A minibinder on the surface of Endonuclease V

The surface that this binder covered on Endonuclease V brought together the beginning of a helix and some neighboring loops. Prolines, an alanine, an isoleucine and a leucine made up a nonpolar patch, with arginines and a glutamate around its edge. The binder was a helical miniprotein of 67 residues.

The target had this sequence: MEIRETHLFNLTPGEAARLQEALRARVRLSGDMGEVSLLAGADASYTKGSDEIYAVAVALRYPDLTVVERVSASAKTSFPYIPGLLTFREGPALLEAFRRLRSEPDVIFFDGQGIAHPRGLGIASHMGVLLDRPAVGVAKSLLVGTAAEPGAGRGSASPIRHHGETIGMAVRTKERTKPVYVSVGHRIALSQAVDLVLATARGYRLPEPTRQAHLFANAARRAGSGEDRQTDLLPPDAPGEE

The starting design had this one: DKEERELDQEWLRLYRELKELRKAGKVSKKEMKAGQKYLNAAFDKPPETRRILYKKLDAFLKAKKAQ

Here is the predicted structure of the unmutated complex.
Amino acid sequence: MEIRETHLFNLTPGEAARLQEALRARVRLSGDMGEVSLLAGADASYTKGSDEIYAVAVALRYPDLTVVERVSASAKTSFPYIPGLLTFREGPALLEAFRRLRSEPDVIFFDGQGIAHPRGLGIASHMGVLLDRPAVGVAKSLLVGTAAEPGAGRGSASPIRHHGETIGMAVRTKERTKPVYVSVGHRIALSQAVDLVLATARGYRLPEPTRQAHLFANAARRAGSGEDRQTDLLPPDAPGEE
Amino acid sequence: DKEERELDQEWLRLYRELKELRKAGKVSKKEMKAGQKYLNAAFDKPPETRRILYKKLDAFLKAKKAQ
């Protein structure tokens, strides 16, 4: 894909936070996404103790969820691990992965927050703005805000509340598993994001774009790091993918 | 703003010092986690608050370095 915009990622945490605040104004909470025929999932992985970030993008045909393209890239990071600033670690490798992607996805799923974030710019919103694509954040836990436990049935949802506003939905994608936390990334309405997450969650907690990206990110990391341990396929319900 | 840049750089200095002391075995794994959580909570506070928080962490790290 052509990347229309980028910025410096090697910033201090304070500079990074101020950049997030500036970029937040560019996030769009409604969509013009039209017919959806191609999805992507994106994720990053790393070896413990290494500065190397392994990023992937996986394109899936919709609605059948057939994988049609997988790309990977890596980059070193010196940015510290700080919840709410992870984009500054993972962003360079993710952008390089998307540059290699030949497919043009209609919606991109990120493992992490969209607007459900301290400065309203989680990884899905940040990447959505830079890529100028509809994007959804699907996270395994809350970063900010609170949500009541959604009902037990698949499709049950509860709003994520923060400072008097709804910033996402806690969604039960599979009975007897933890909900996922869905937030708008960019150029999509929250209701459309929730519907798409439910439509792509096919027997697992995580929707297929996210799940496929997790699997491929772990494979790319092991191949790049020289570690030969096979651990990424053990839990089919992806609670261990948290 | 010059003050913001100085506080940003002090955050980085403290972070690097904490990591160096962990590698040298002068801070425990538990202390490393606590120091990281402390820094993660501090970087977006008002300048006056950040000065106080960074001074306290600096004193802790200096004591650990001296042992």

The structures and binding outcomes were all computational estimates, and none was measured in an experiment.

Let us begin with how the two chains met. On the binder's first helix, W11 lay against the target's P13, P80 and I82, while L12 touched target T12 and Y15 touched target P80. Binder E4 and D8, on the same helix, formed salt bridges with target R18. From the binder's second helix, N40 met target I82, and F43 rested among the target's P13, A17, I82 and L85. In the loop just beyond, binder D44 paired with target R119. Each candidate carried one substitution in the binder and was compared with the working design, meaning the best one found up to that point.

The first candidate, L12H, was predicted to be very harmful. Leucine had offered a nonpolar side chain to the target's T12, and with histidine the complex could not be modelled reliably. There were thus no new contacts to inspect, but a rigid, polar ring was plausibly a poor stand-in for an aliphatic chain against the threonine. Leucine stayed.

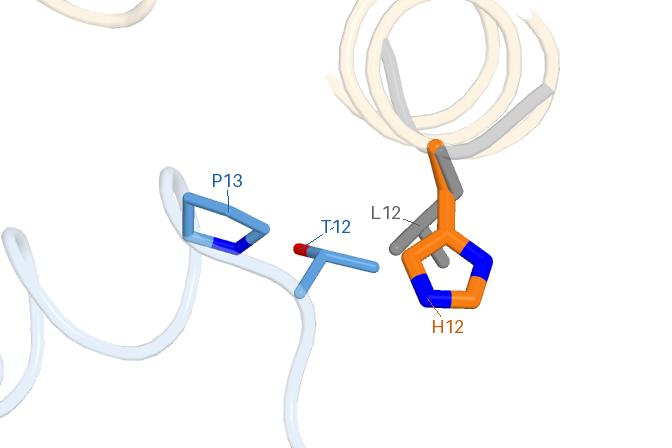
L12H is shown with target T12 and P13, with the old side chain in gray, the new one in orange and target residues in blue, as in all the close-ups. Throughout, dashed lines are the polar contacts of just the one model drawn; some don't hold up in repeat predictions, and the text doesn't count them.

One turn along the first helix, Y15H was predicted to be harmless, though it brought no real gain. Tyrosine had rested against P80 in a target loop, and the smaller histidine only grazed that proline. Aromatic rings often sit well against proline, so perhaps even a light touch from a ring was enough here. The working design kept its tyrosine.

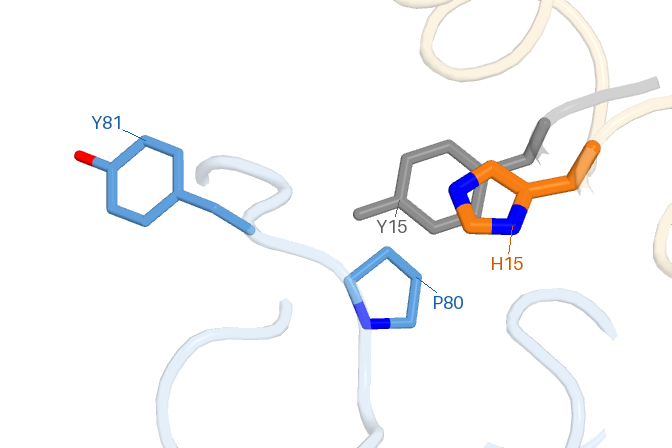
Y15H appears beside the target's P80 and Y81.

On the second helix, F43I brought a large predicted loss. Phenylalanine had bridged the target's helix, at P13 and A17, and its loop, at I82 and L85. Isoleucine left the binder without a dependable placement. It is just as nonpolar, but it is shorter and branches close to the backbone, which suggested that this site needed the reach and flat shape of the ring. The substitution was dropped.

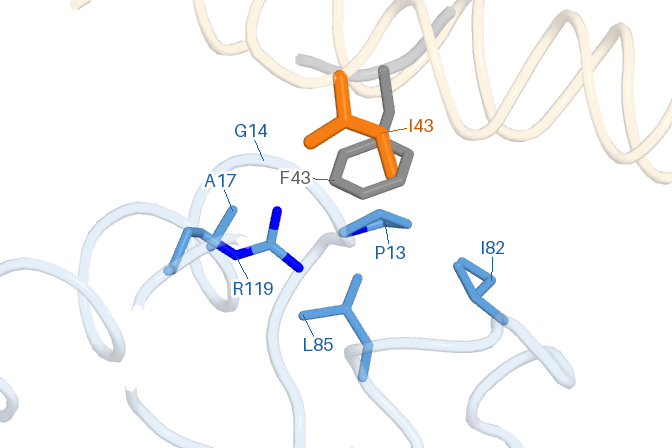
F43I is drawn among target P13, G14, A17, I82, L85 and R119.

The calculation disfavored W11I. Tryptophan, on the first helix, had spread its broad double ring across the target's P13, P80 and I82. With isoleucine, no trustworthy arrangement of the two chains emerged. The likely difficulty was that a compact side chain could not cover so wide a stretch of nonpolar surface, and tryptophan was retained.

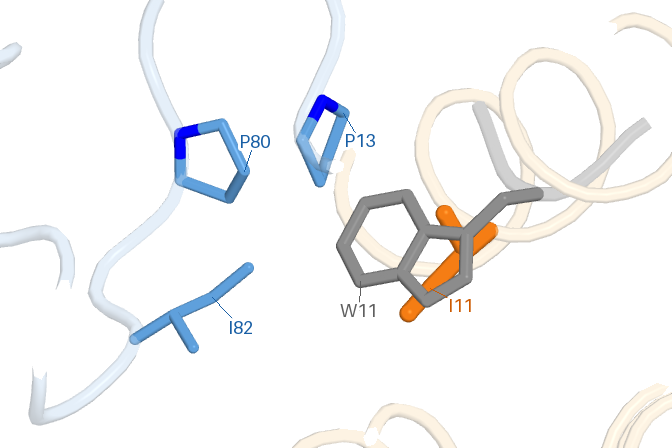
W11I is shown with the target's P13, P80 and I82.

At the same position, W11K was predicted to destabilize the complex severely. Again the tryptophan's contacts with the target's prolines and isoleucine gave way to an uncertain model. Lysine is long but narrow, and it would bring a charge to a patch with nothing to pair it with. That might explain why the predicted loss exceeded the one for isoleucine. The working design was unchanged.

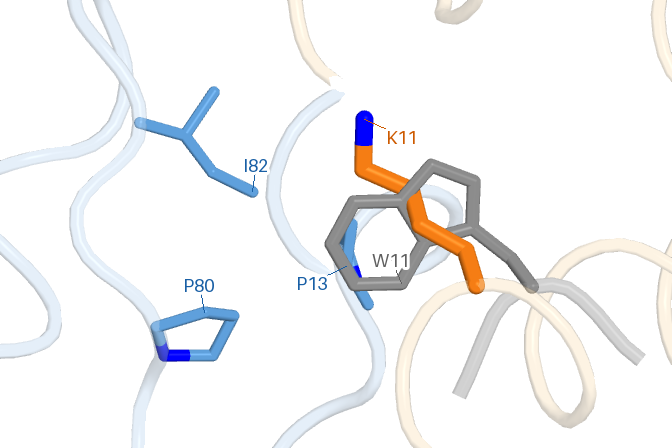
W11K is seen next to target P13, P80 and I82.

Back on the second helix, the calculation strongly disfavored F43Q. In place of the phenylalanine's fit among target P13, A17, I82 and L85, there was no binding geometry to rely on. Glutamine has some length, but it lacks the ring, and its amide would probably give up hydrogen bonds to water with little compensation on that nonpolar surface. Phenylalanine remained.

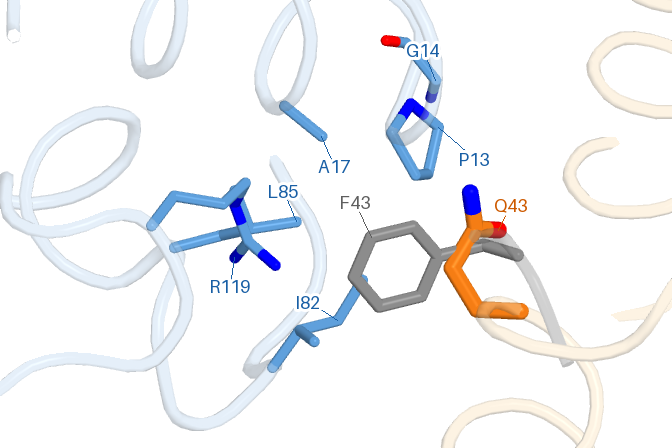
F43Q is displayed with the target's P13, G14, A17, I82, L85 and R119.

D8N, on the first helix, gave a predicted loss. The aspartate had touched target T12 and formed a salt bridge with target R18, while also lying near the like charge of target E15. Asparagine, similar in shape but neutral, kept the threonine contact and lost both charge interactions. Elsewhere, binder D44 came near another negative residue, target E21. It seemed that the salt bridge had been worth more than the relief from E15, although the new repulsion could have contributed. Aspartate was kept.

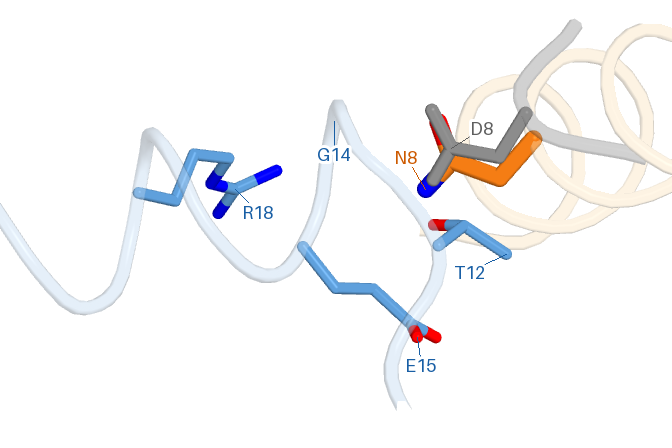
D8N is shown near target T12, G14, E15 and R18.

In the loop after the second helix, D44E was predicted to be harmful. Glutamate preserved the aspartate's salt bridge to target R119 and added a contact with target P118, and binder N40 now touched target P83. Across the interface, however, binder D8 lost its contact with target T12 and moved away from target E15. The extra methylene may have nudged the binder into a less suitable position, but these mixed changes did not clearly explain the outcome. The substitution was not carried forward.

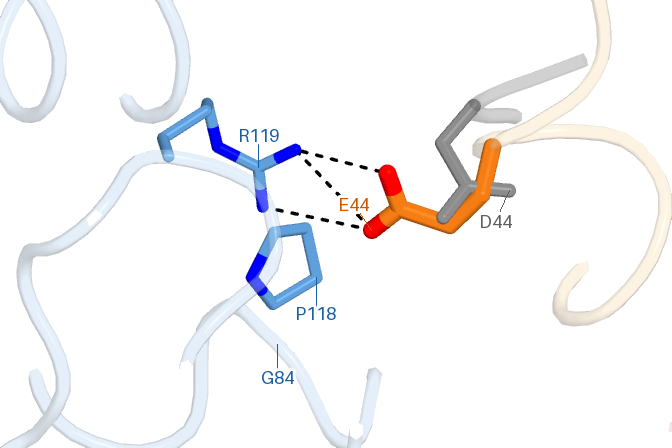
D44E is drawn with target G84, P118 and R119, with the old binder superimposed on the new pose.

Returning to the first helix, L12M was favored by the calculation. Methionine lay against target T12 just as leucine had, so the contacts alone did not account for the difference. One possibility is that its unbranched, flexible chain settled more comfortably against the threonine while remaining nonpolar. This candidate became the working design.

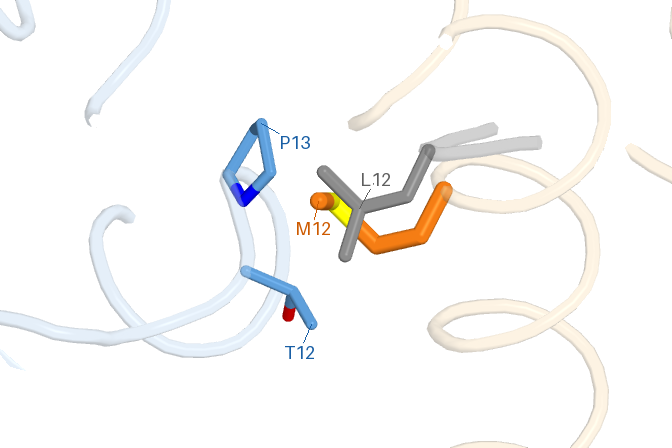
L12M appears alongside the target's T12 and P13.

With that methionine in place, F43Y was predicted to stabilize the complex. Tyrosine kept the phenylalanine's contacts with target P13, A17, I82 and L85, and it added a hydrogen bond to target R119. The two side chains differ only by a hydroxyl, so the natural reading was that the ring still filled the nonpolar site while its new tip reached a polar partner at the rim. The working design now carried L12M/F43Y.

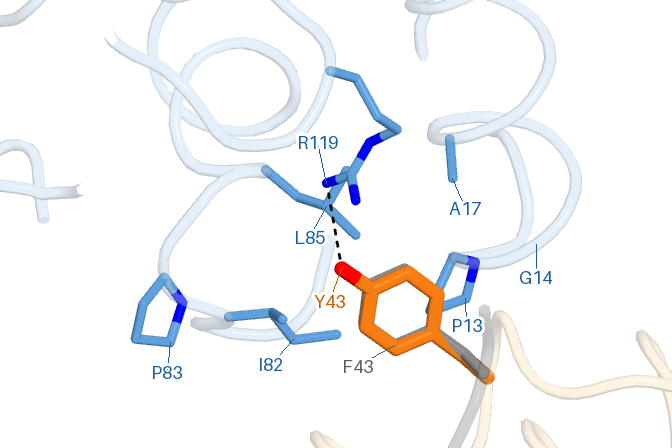
F43Y is shown among target P13, G14, A17, I82, P83, L85 and R119.

Next came M12Y, and with it a large predicted loss. The methionine's contact with target T12 disappeared, and tyrosine merely brushed a different target residue, S78. A bulky, rigid ring apparently could not take the place of the aliphatic chain. Histidine had also fared badly here, which fitted the idea that this position on the first helix was unsuited to rings. Methionine stayed.

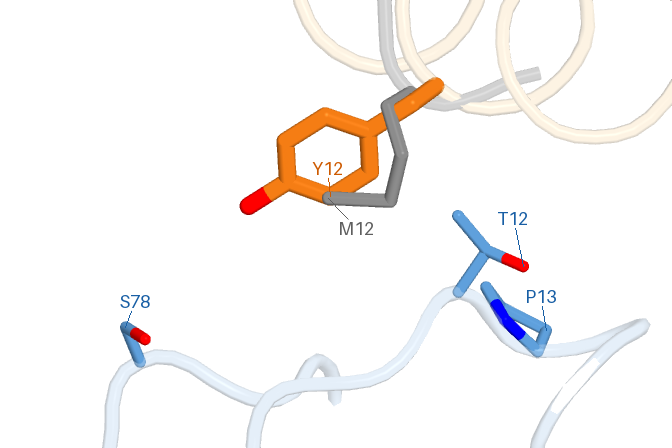
M12Y is drawn with the target's T12, P13 and S78.

Y43N was predicted to be very harmful. Tyrosine had supplied both the nonpolar contacts with target P13, A17, I82 and L85 and the hydrogen bond to target R119, whereas asparagine yielded no convincing model of the complex. An amide can form hydrogen bonds, but this one was probably too short to reach the arginine and too small and polar to fill the site. Tyrosine was retained.

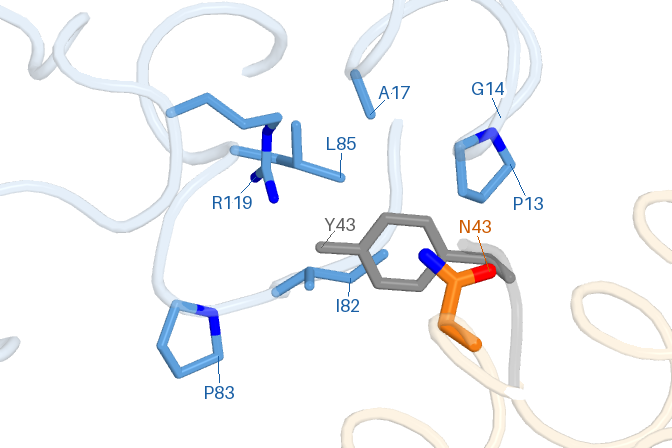
Y43N is seen with target P13, G14, A17, I82, P83, L85 and R119.

On the binder's third helix, R50Q was predicted to be helpful. In the working design, this arginine lay near the target's R18, putting like charges close together. Glutamine made no consistent contact with the target at all. The predicted gain therefore seemed to come from removing a repulsion, with a neutral side chain that is comfortable in water. The working design became L12M/F43Y/R50Q.

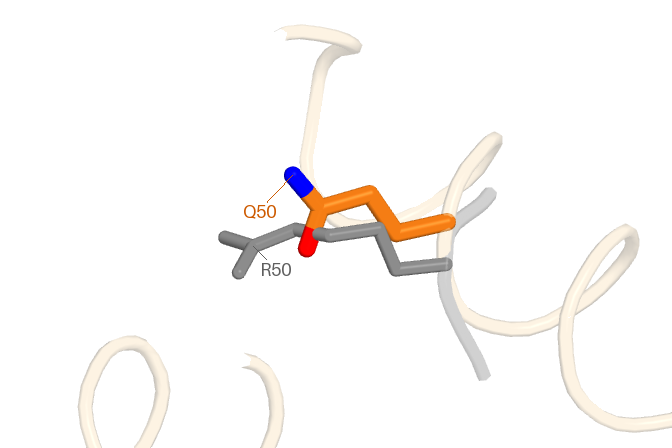
R50Q is shown on the binder, with no target residue near enough to be drawn.

Y15M, on the first helix, was strongly disfavored by the calculation. Tyrosine had lain against target P80, and methionine found no stable contact with the target. Histidine had been tolerated here, albeit in an earlier working design, so the comparison suggested that a flat ring beside the proline mattered more than nonpolar character. The substitution was set aside.

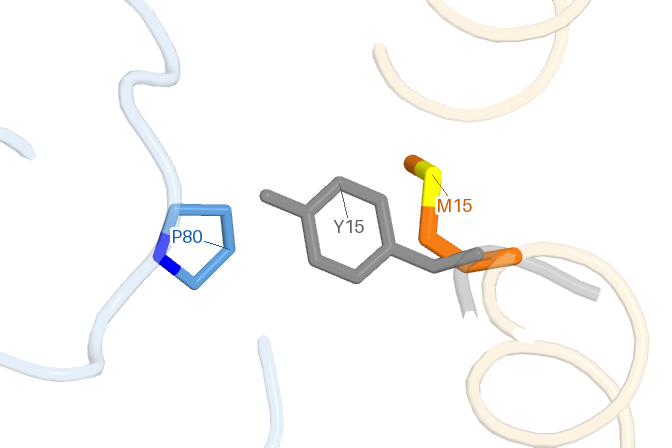
Y15M appears next to the target's P80.

For Y43H, the calculation gave a large predicted loss. The tyrosine had been in contact with the target's nonpolar patch and with R119, to which it was also hydrogen bonded. With histidine, the binder's position became uncertain. Its ring is aromatic, but smaller and more polar than that of phenylalanine or tyrosine, and it probably could neither cover the patch well nor reach the arginine. Tyrosine remained.

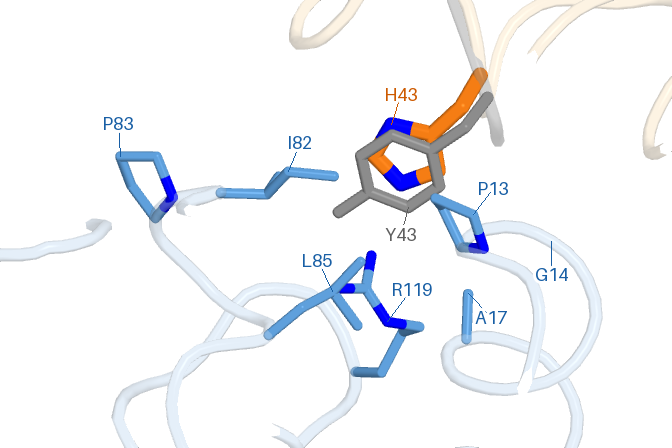
Y43H is displayed among target P13, G14, A17, I82, P83, L85 and R119.

The best design overall thus carried L12M/F43Y/R50Q. The calculation favored it over the start by a wide margin and modelled its interface with confidence.

Its sequence was: DKEERELDQEWMRLYRELKELRKAGKVSKKEMKAGQKYLNAAYDKPPETQRILYKKLDAFLKAKKAQ

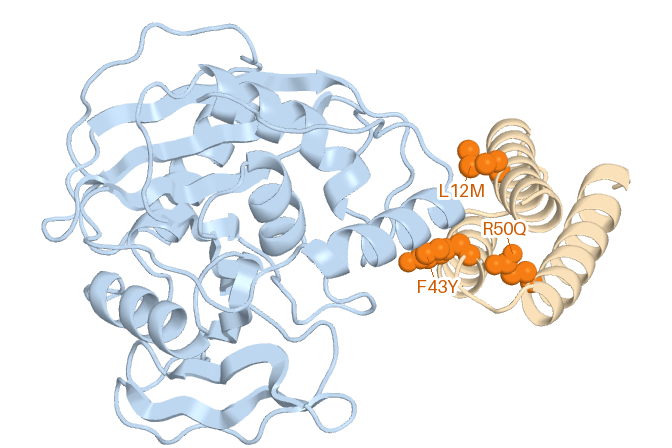
The whole final complex is shown with the target in pale blue, the binder in pale orange and the side chains that differ from the start as orange spheres.

So what did this target want from a binder? The predictions favored large aromatic side chains over the nonpolar patch around target P13 and I82. That meant tryptophan at binder position 11 and a six-membered ring at 43, preferably tyrosine, which also reached target R119. The smaller or more polar replacements tried at these positions were all disfavored. Beside them, the predictions favored a flexible, nonpolar methionine at binder position 12, against target T12, where rings fared badly. At binder position 15 the preference was reversed, with tyrosine or histidine preferred to methionine next to target P80.

Around the edge, the predictions favored complementing the target's arginines, with aspartate at binder position 8 for R18 and at 44 for R119. Binder E4 also paired with target R18 and binder N40 touched target I82, but neither was varied. The changes to avoid, by these calculations, were neutralizing binder position 8, lengthening the acid at 44, and placing a positive charge near target R18, where a neutral glutamine at binder position 50 was preferred.